# Reading the interface between a minibinder and an RlpA-like protein

The target is an RlpA-like double-psi beta-barrel domain-containing protein from Xylariales, possibly a single domain of it.

Target sequence: MAPITKTLLLLAAAAARQALAYSGDMTYYAPGLGACGKWNTEADHIVALSPAEYGYDANPNNAKVCGRTINIHYNGQTASATVVDRCQGCASGSIDVSPAVFRSLAPLDKGRVKVTWGYTGANAVRVEDLGAGEIRLKLVEEVNEEYTNFQNATEGEL

Starting minibinder, 88 residues: MSLYEELVELAKKGDQAAEANEKLREKAKTEEGKKEVKEALKKAAEEYKKNPDSPGGRFYMQNSRSFDDMSDEMLDERVKAYEEAAKQ

Co-folded model of the target and the binder:
Amino acid sequence: MAPITKTLLLLAAAAARQALAYSGDMTYYAPGLGACGKWNTEADHIVALSPAEYGYDANPNNAKVCGRTINIHYNGQTASATVVDRCQGCASGSIDVSPAVFRSLAPLDKGRVKVTWGYTGANAVRVEDLGAGEIRLKLVEEVNEEYTNFQNATEGEL
Amino acid sequence: MSLYEELVELAKKGDQAAEANEKLREKAKTEEGKKEVKEALKKAAEEYKKNPDSPGGRFYMQNSRSFDDMSDEMLDERVKAYEEAAKQ
């Protein structure tokens, strides 16, 4: 009973993390007034997402991704960036970052590199114990807090 | 030379989006400048619809709010955002 339950929960958590991983090119641009409606500079740690990930809201300031943070992985290094903009010319999975973010991962003269990225606080599965071996899985927005609670609850119960 | 023509010339030089954004922000400090900004963005949006690869279309795409169409309400919000940025 418990081993099967733990295996199912681990598989669900792995799937959730995997579903939030993206891959594509990373380039950089000179920021200004972004699609999220805020002014940014080259020194800010910010990113523009492709239309596929940004969305097509009639008012782009209302995009759900505005203000979210991503982690970008390149060559064993990681950088964080806040979503502030839409990159109209980006293919799905490709991102356009501030020069500050780009140079934290690669020399600017590379111009374009292959990366993977995902949202910080990726959706996680919360386990609600209903008793008698019955559980409910719920997707949540904040991984770190919910994951910690999940581990504490599971360990405490067993 | 109109604001639109200045912005198109920047786009022809390539990666001049930062200078274009600063020019738009500076113009938005006055009521007359805000009208010029709105007119330039509207014209760029029209050029984008006709030919995204035109200089006006490329300027529009390089601007972070380059959607297929920008209504008058969205143009007004964009102009207001430049005005707010100019106060910083």
């Amino acid at each position: 009973m418990a081993p099967i339950t733990k295996t199912l929960l681990l598989l669900a958590a792995a799937a959730a993390r995997q579903a939030l991983a993206y891959s594509g090119d990373m380039t950089y641009y000179a920021p200004g007034l972004g699609a999220c409606g805020k002014w940014n500079t080259e020194a800010d740690h910010i990113v523009a997402l492709s239309p596929a990930e940004y969305g097509y809201d009639a008012n782009p300031n209302n995009a759900k991704v505005c203000g979210r943070t991503i982690n970008i992985h390149y060559n064993g290094q990681t950088a964080s960036a806040t979503v502030v903009d839409r990159c109209q010319g980006c293919a799905s999975g490709s991102i356009d970052v501030s020069p500050a973010v780009f140079r934290s991962l690669a020399p600017l003269d590379k111009g374009r590199v292959k990366v993977t990225w995902g949202y910080t606080g990726a959706n996680a599965v919360r386990v609600e114990d209903l008793g008698a071996g019955e559980i409910r899985l719920k997707l949540v927005e904040e991984v770190n807090e919910e994951y910690t609670n999940f581990q504490n609850a599971t360990e405490g119960e067993l | 030379m109109s604001l639109y023509e200045e912005l198109v010339e920047l786009a022809k030089k390539g990666d001049q989006a930062a200078e274009a954004n600063e020019k738009l922000r500076e113009k938005a400090k006055t009521e007359e400048g805000k009208k010029e900004v709105k007119e330039a963005l509207k014209k760029a949006a029209e050029e984008y619809k006709k030919n995204p690869d035109s200089p006006g279309g490329r300027f529009y795409m390089q601007n972070s709010r380059s959607f297929d169409d920008m209504s008058d309400e969205m143009l007004d919000e964009r102009v207001k955002a430049y005005e707010e940025a100019a106060k910083q």

The site consists mostly of target loops. Binder helix 2 rests against target Trp39, while helix 5 runs across target Leu33, Trp39 and Asn59. Binder Met61, in helix 4, meets target Gln88, and the following loop reaches Pro60 in a target helix.

All structures and binding outcomes here are computer predictions, not measurements.

## Candidate 1: A81D

For this binder, A81D is predicted to help binding. In helix 5, Ala81 touches only target Leu33. Aspartate keeps that contact, reaches target Gly37 and hydrogen-bonds to target Asn61. Its short carboxylate side chain seems well placed to accept a bond from that amide. The mutation is kept.

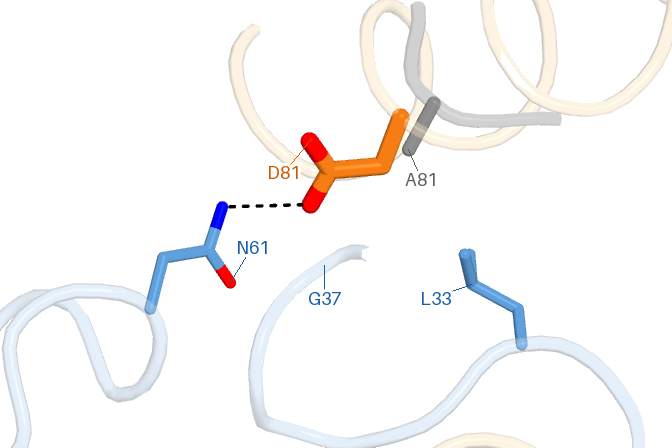
A81D beside target Leu33, Gly37 and Asn61, with the old side chain gray, the new one orange and target residues blue. Only one of the repeated predictions is pictured each time, with dashes for its possible hydrogen bonds; the discussion ignores those that don't recur across predictions.

## Candidate 2: S66G

Assessed for binding, the S66G variant is predicted to hold the target far more strongly than the best design so far. Binder loop residue Ser66 lies against target Ala35 and Arg86, with a backbone hydrogen bond to the latter; glycine only grazes the target.

Its neighbours rearrange. Binder Arg65 trades target Tyr29 and a salt bridge to Asp96 for Ala35, binder Phe67 gains target Asn59, and binder Asp68 loses its hydrogen bond to target Gln88. Glycine's backbone freedom may let the whole loop settle better. S66G is carried forward with A81D.

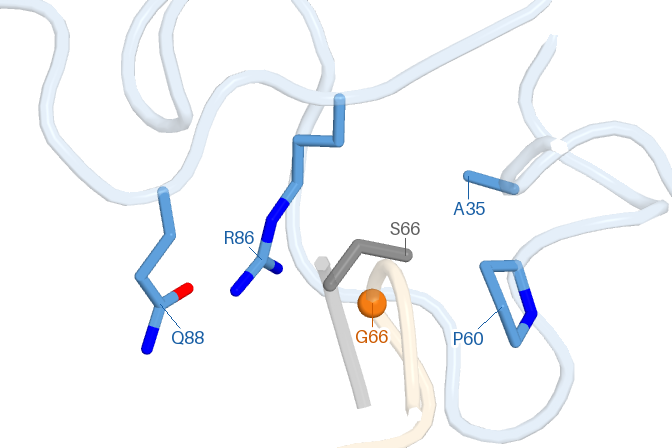
S66G with target Ala35, Pro60, Arg86 and Gln88.

## Candidate 3: G66R

G66R probably makes a much worse binder, according to the prediction. Arginine merely brushes target Pro60, Arg86 and Gln88, and the binder shifts. Target Arg86 loses its backbone hydrogen bond with binder Arg65 and its salt bridge with binder Asp68, while binder Phe67 leaves target Asn59. A bulky cation plausibly disrupts a loop arrangement that glycine allows. Gly66 stays.

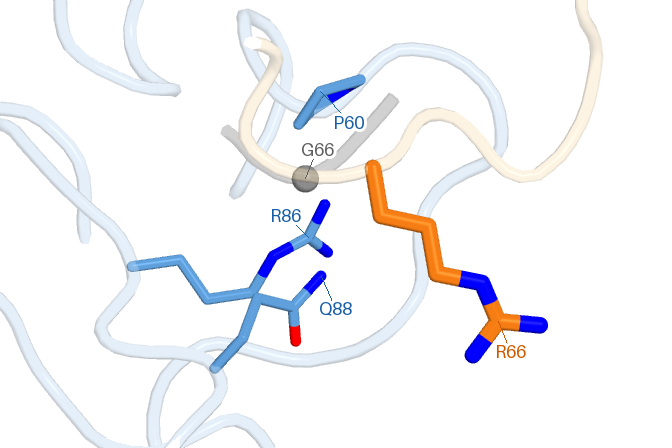
G66R with target Pro60, Arg86 and Gln88.

## Candidate 4: F67M

In predicted binding, the F67M variant is severely impaired. Phe67, in the binder loop, rests on target Asn59 and Pro60, whereas methionine only skims Pro60 and Arg86. Aromatic rings stack well against proline, and a flexible chain is probably a poor substitute. Contacts gained by binder Asn21 and Arg65 do not compensate.

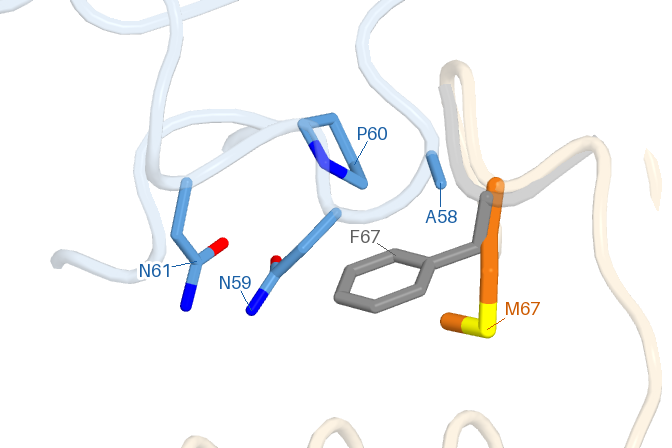
F67M with target Ala58, Asn59, Pro60 and Asn61.

## Candidate 5: F67L

After F67L, modelled binding deteriorates sharply. Leucine retains target Pro60 but not Asn59, and binder Asp68 loses its salt bridge to target Arg86. Hydrophobicity alone appears insufficient here, pointing again to the flat ring. Phe67 stays.

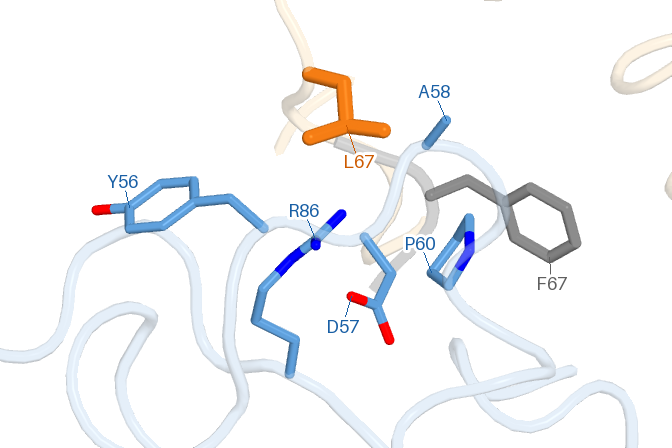
F67L with target Tyr56, Asp57, Ala58, Pro60 and Arg86, the old binder overlaid on the new pose.

## Candidate 6: R25W

Judged against the best design so far, R25W greatly diminishes predicted binding. Arg25, in binder helix 2, lies against target Trp39; with tryptophan there, the binder cannot be placed reliably. Arginine may supply a cation–pi interaction that a second indole cannot reproduce.

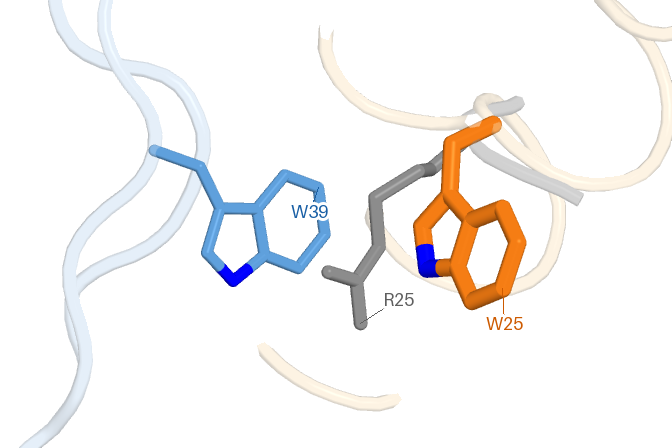
R25W with target Trp39.

## Candidate 7: M74Q

M74Q is expected to hinder binding. In binder helix 5, Met74 presses against target Asn59. Glutamine instead hydrogen-bonds to the backbone of target Ala58, and binder Phe67 also loses Asn59. The new bond, which must compete with water, seems worth less than the lost packing.

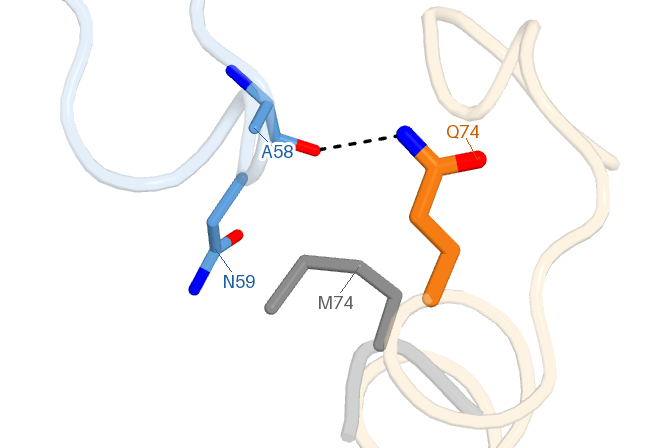
M74Q with target Ala58 and Asn59.

## Candidate 8: A85L

The A85L variant is computed to bind far less strongly than the best design so far. Both side chains reach target Trp39 from helix 5. With leucine, however, binder Arg25 loses Trp39 and binder Asp81 loses target Gly37. The extra bulk may wedge these partners apart.

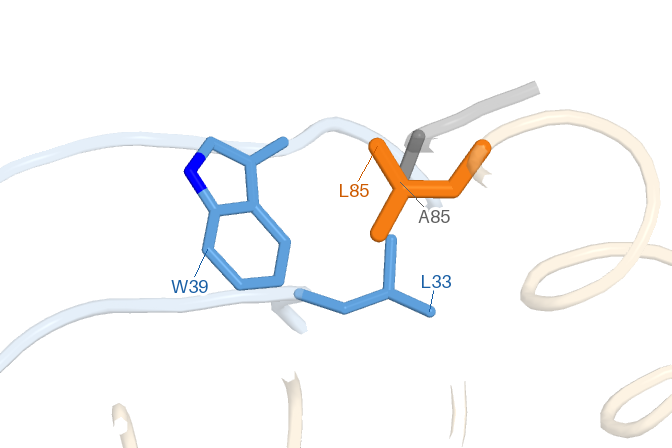
A85L with target Leu33 and Trp39.

## Candidate 9: D81H

The prediction marks D81H as probably a much worse binder. Binder Asp81 fits against target Leu33 and Gly37 while bonding to Asn61. The histidine variant has no dependable pose, so its contacts cannot be read, but a larger ring without the negative charge may suit this spot poorly.

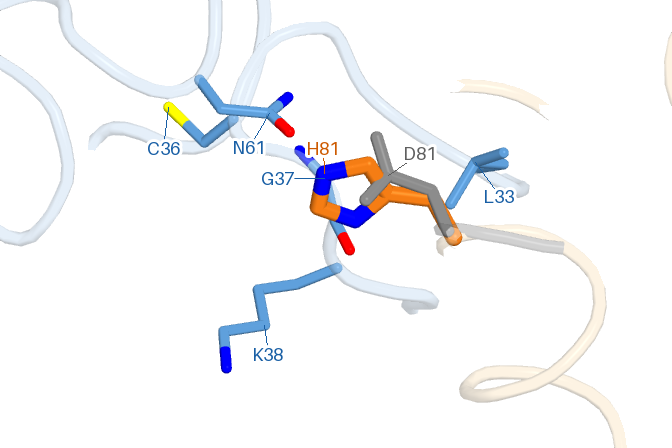
D81H overlaid on the earlier pose, with target Leu33, Cys36, Gly37, Lys38 and Asn61.

## Candidate 10: A85T

As for binding, the A85T variant is predicted to be heavily impaired. Binder Ala85 sits against target Trp39, whereas threonine leaves the binder's placement uncertain. Together with the leucine result, this suggests room for little more than a methyl group. Threonine's beta branch may also disfavor the helix.

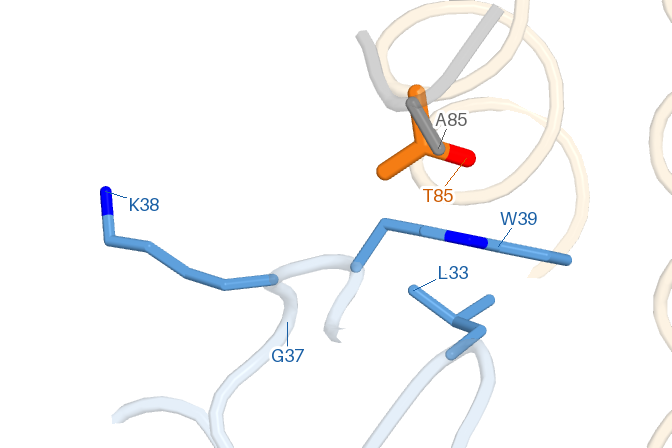
A85T with target Leu33, Gly37, Lys38 and Trp39.

## Candidate 11: R25Y

Following R25Y, computed binding falls steeply. Binder Arg25's contact with target Trp39 disappears, and tyrosine finds no lasting partner. Both aromatic replacements fare badly, suggesting that arginine's charge or flexible reach matters. Arg25 stays.

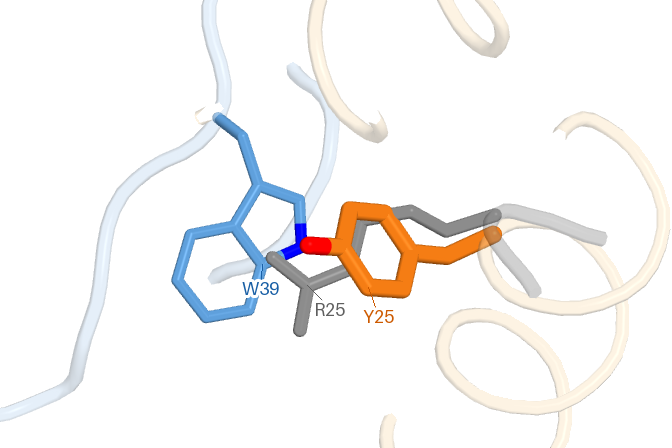
R25Y with target Trp39.

## Candidate 12: D68W

Compared with the best design so far, D68W confers weaker predicted binding. This binder loop position exchanges a salt bridge with target Arg86 for packing against target Gln88. Binder Asn21, Arg65 and Tyr82 gain contacts, while Phe67 loses target Asn59. The charge pair probably contributes more than the added packing.

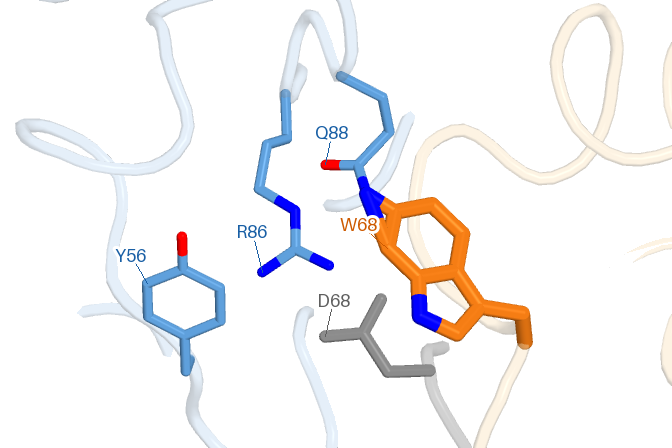
D68W with target Tyr56, Arg86 and Gln88.

## Candidate 13: N21E

For this binder, N21E hinders modelled binding. Asn21, in helix 2, touches target Trp39. Glutamate keeps that contact, adds target Gly32 and hydrogen-bonds to the backbone of target Leu33. These gains do not explain the outcome; one possibility is the cost of stripping water from a carboxylate.

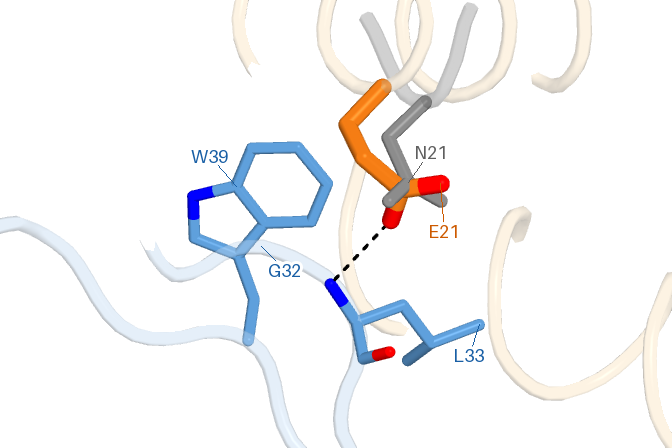
N21E with target Gly32, Leu33 and Trp39.

## Candidate 14: E77Q

The E77Q variant is predicted to bind more strongly than the best design so far. Glu77, in binder helix 5, hydrogen-bonds to target Asn59 in the starting design but by now hardly reaches it. Glutamine makes that bond, although binder Phe67 loses its own contact with Asn59. A neutral amide can both donate and accept, which may ease the pairing. E77Q joins A81D and S66G.

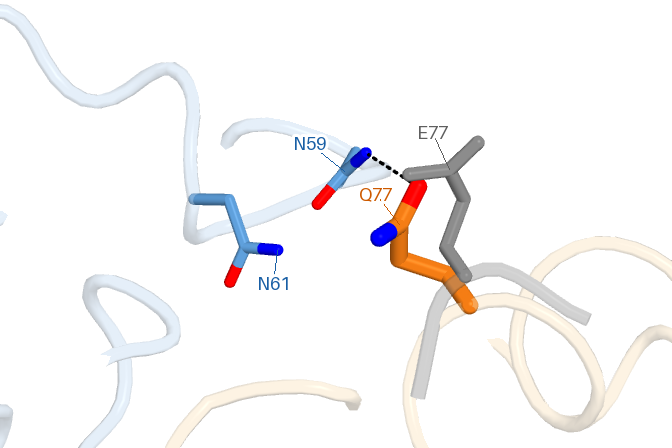
E77Q with target Asn59 and Asn61.

## Candidate 15: F67I

F67I is probably a worse binder, as modelled. Phenylalanine and isoleucine both rest on target Pro60, and binder Tyr82 gains target Trp39, so the contacts alone do not account for the decline. It does agree with methionine and leucine in suggesting a preference for an aromatic face.

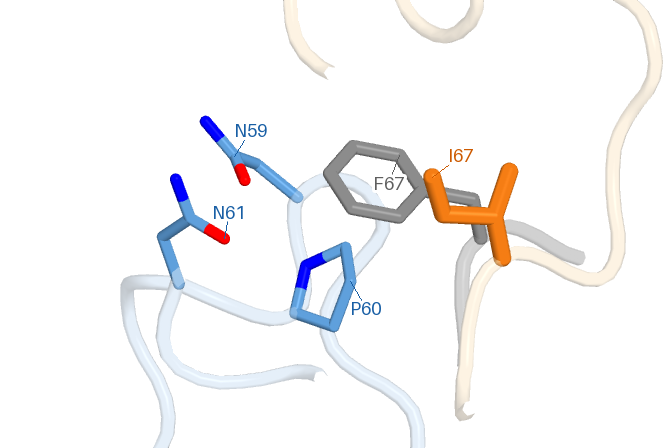
F67I with target Asn59, Pro60 and Asn61.

## Candidate 16: D81P

In expected binding, the D81P variant is greatly impaired. No trustworthy arrangement emerges to compare with binder Asp81's hold on target Leu33, Gly37 and Asn61. Proline's side chain cannot hydrogen-bond to Asn61, and its missing backbone NH may destabilize helix 5.

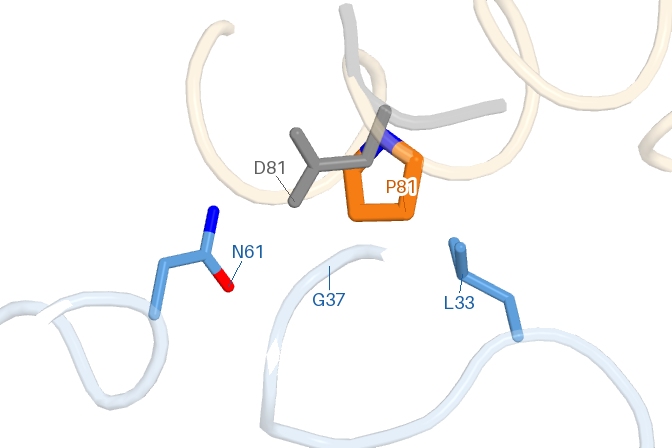
D81P overlaid on the earlier pose, with target Leu33, Gly37 and Asn61.

## Candidate 17: N21R

After N21R, predicted binding remains comparable. Like binder Asn21, arginine touches target Trp39; it also meets target Gly32 and hydrogen-bonds to the backbone of target Ala30. The cost of ordering a long side chain may cancel these gains. The mutation is not carried forward.

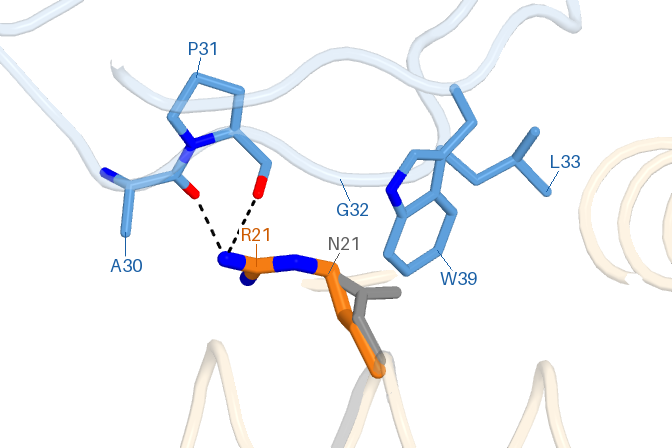
N21R with target Ala30, Pro31, Gly32, Leu33 and Trp39.

## Candidate 18: N21I

Relative to the best design so far, N21I diminishes computed binding. Isoleucine touches target Trp39 as asparagine does, so the contacts offer no explanation. Across its variants, binder position 21 seems to prefer a polar side chain without negative charge.

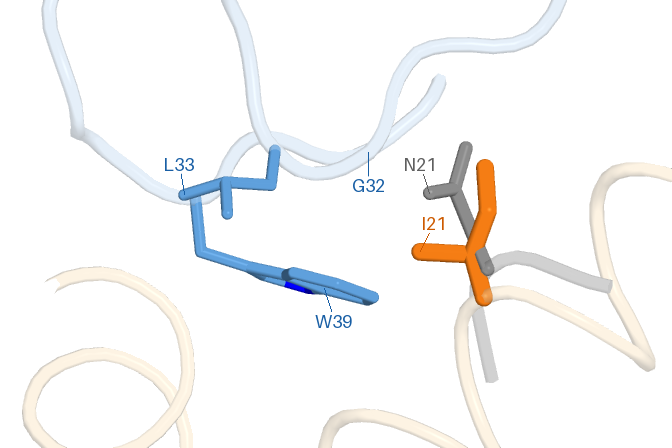
N21I with target Gly32, Leu33 and Trp39.

## What this target wants

The best design overall is candidate 14, which combines S66G, E77Q and A81D and is predicted to bind far better than the start.

Final sequence: MSLYEELVELAKKGDQAAEANEKLREKAKTEEGKKEVKEALKKAAEEYKKNPDSPGGRFYMQNSRGFDDMSDEMLDQRVKDYEEAAKQ

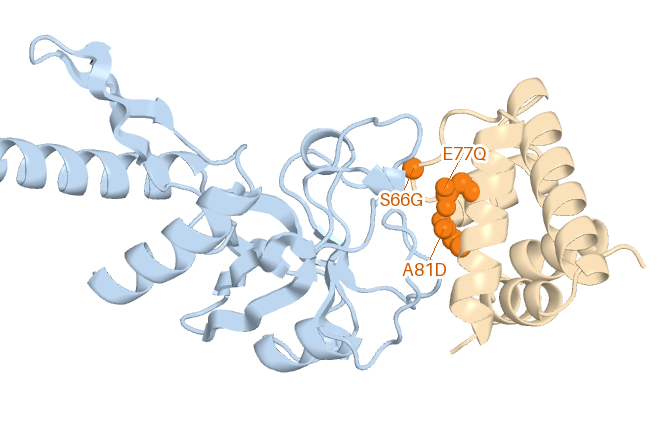
The final complex, with the target pale blue, the binder pale orange and side chains that differ from the start as orange spheres.

Around target Trp39, the predictions favor arginine at binder position 25, a small alanine at 85, and asparagine or arginine at 21. Along helix 5, they favor Met74 for packing and Gln77 for hydrogen bonding to target Asn59, with Asp81 bonding to target Asn61. In the binder loop, they favor flexible Gly66, aromatic Phe67 against target Pro60, and acidic Asp68 opposite target Arg86.

Other binder residues contribute contacts but are untested by mutation: Glu22 meets target Trp39, Met61 meets target Gln88, Arg65 pairs with target Asp85, and Arg78 and Tyr82 cover target Leu33.

The predictions disfavor aromatics at binder position 25, larger side chains at 85, histidine or proline at 81, arginine at 66 and nonaromatic replacements at 67. Smaller penalties attend glutamate or isoleucine at 21, tryptophan at 68 and glutamine at 74. Overall, they reward well-placed polar groups and an adaptable loop more than added bulk.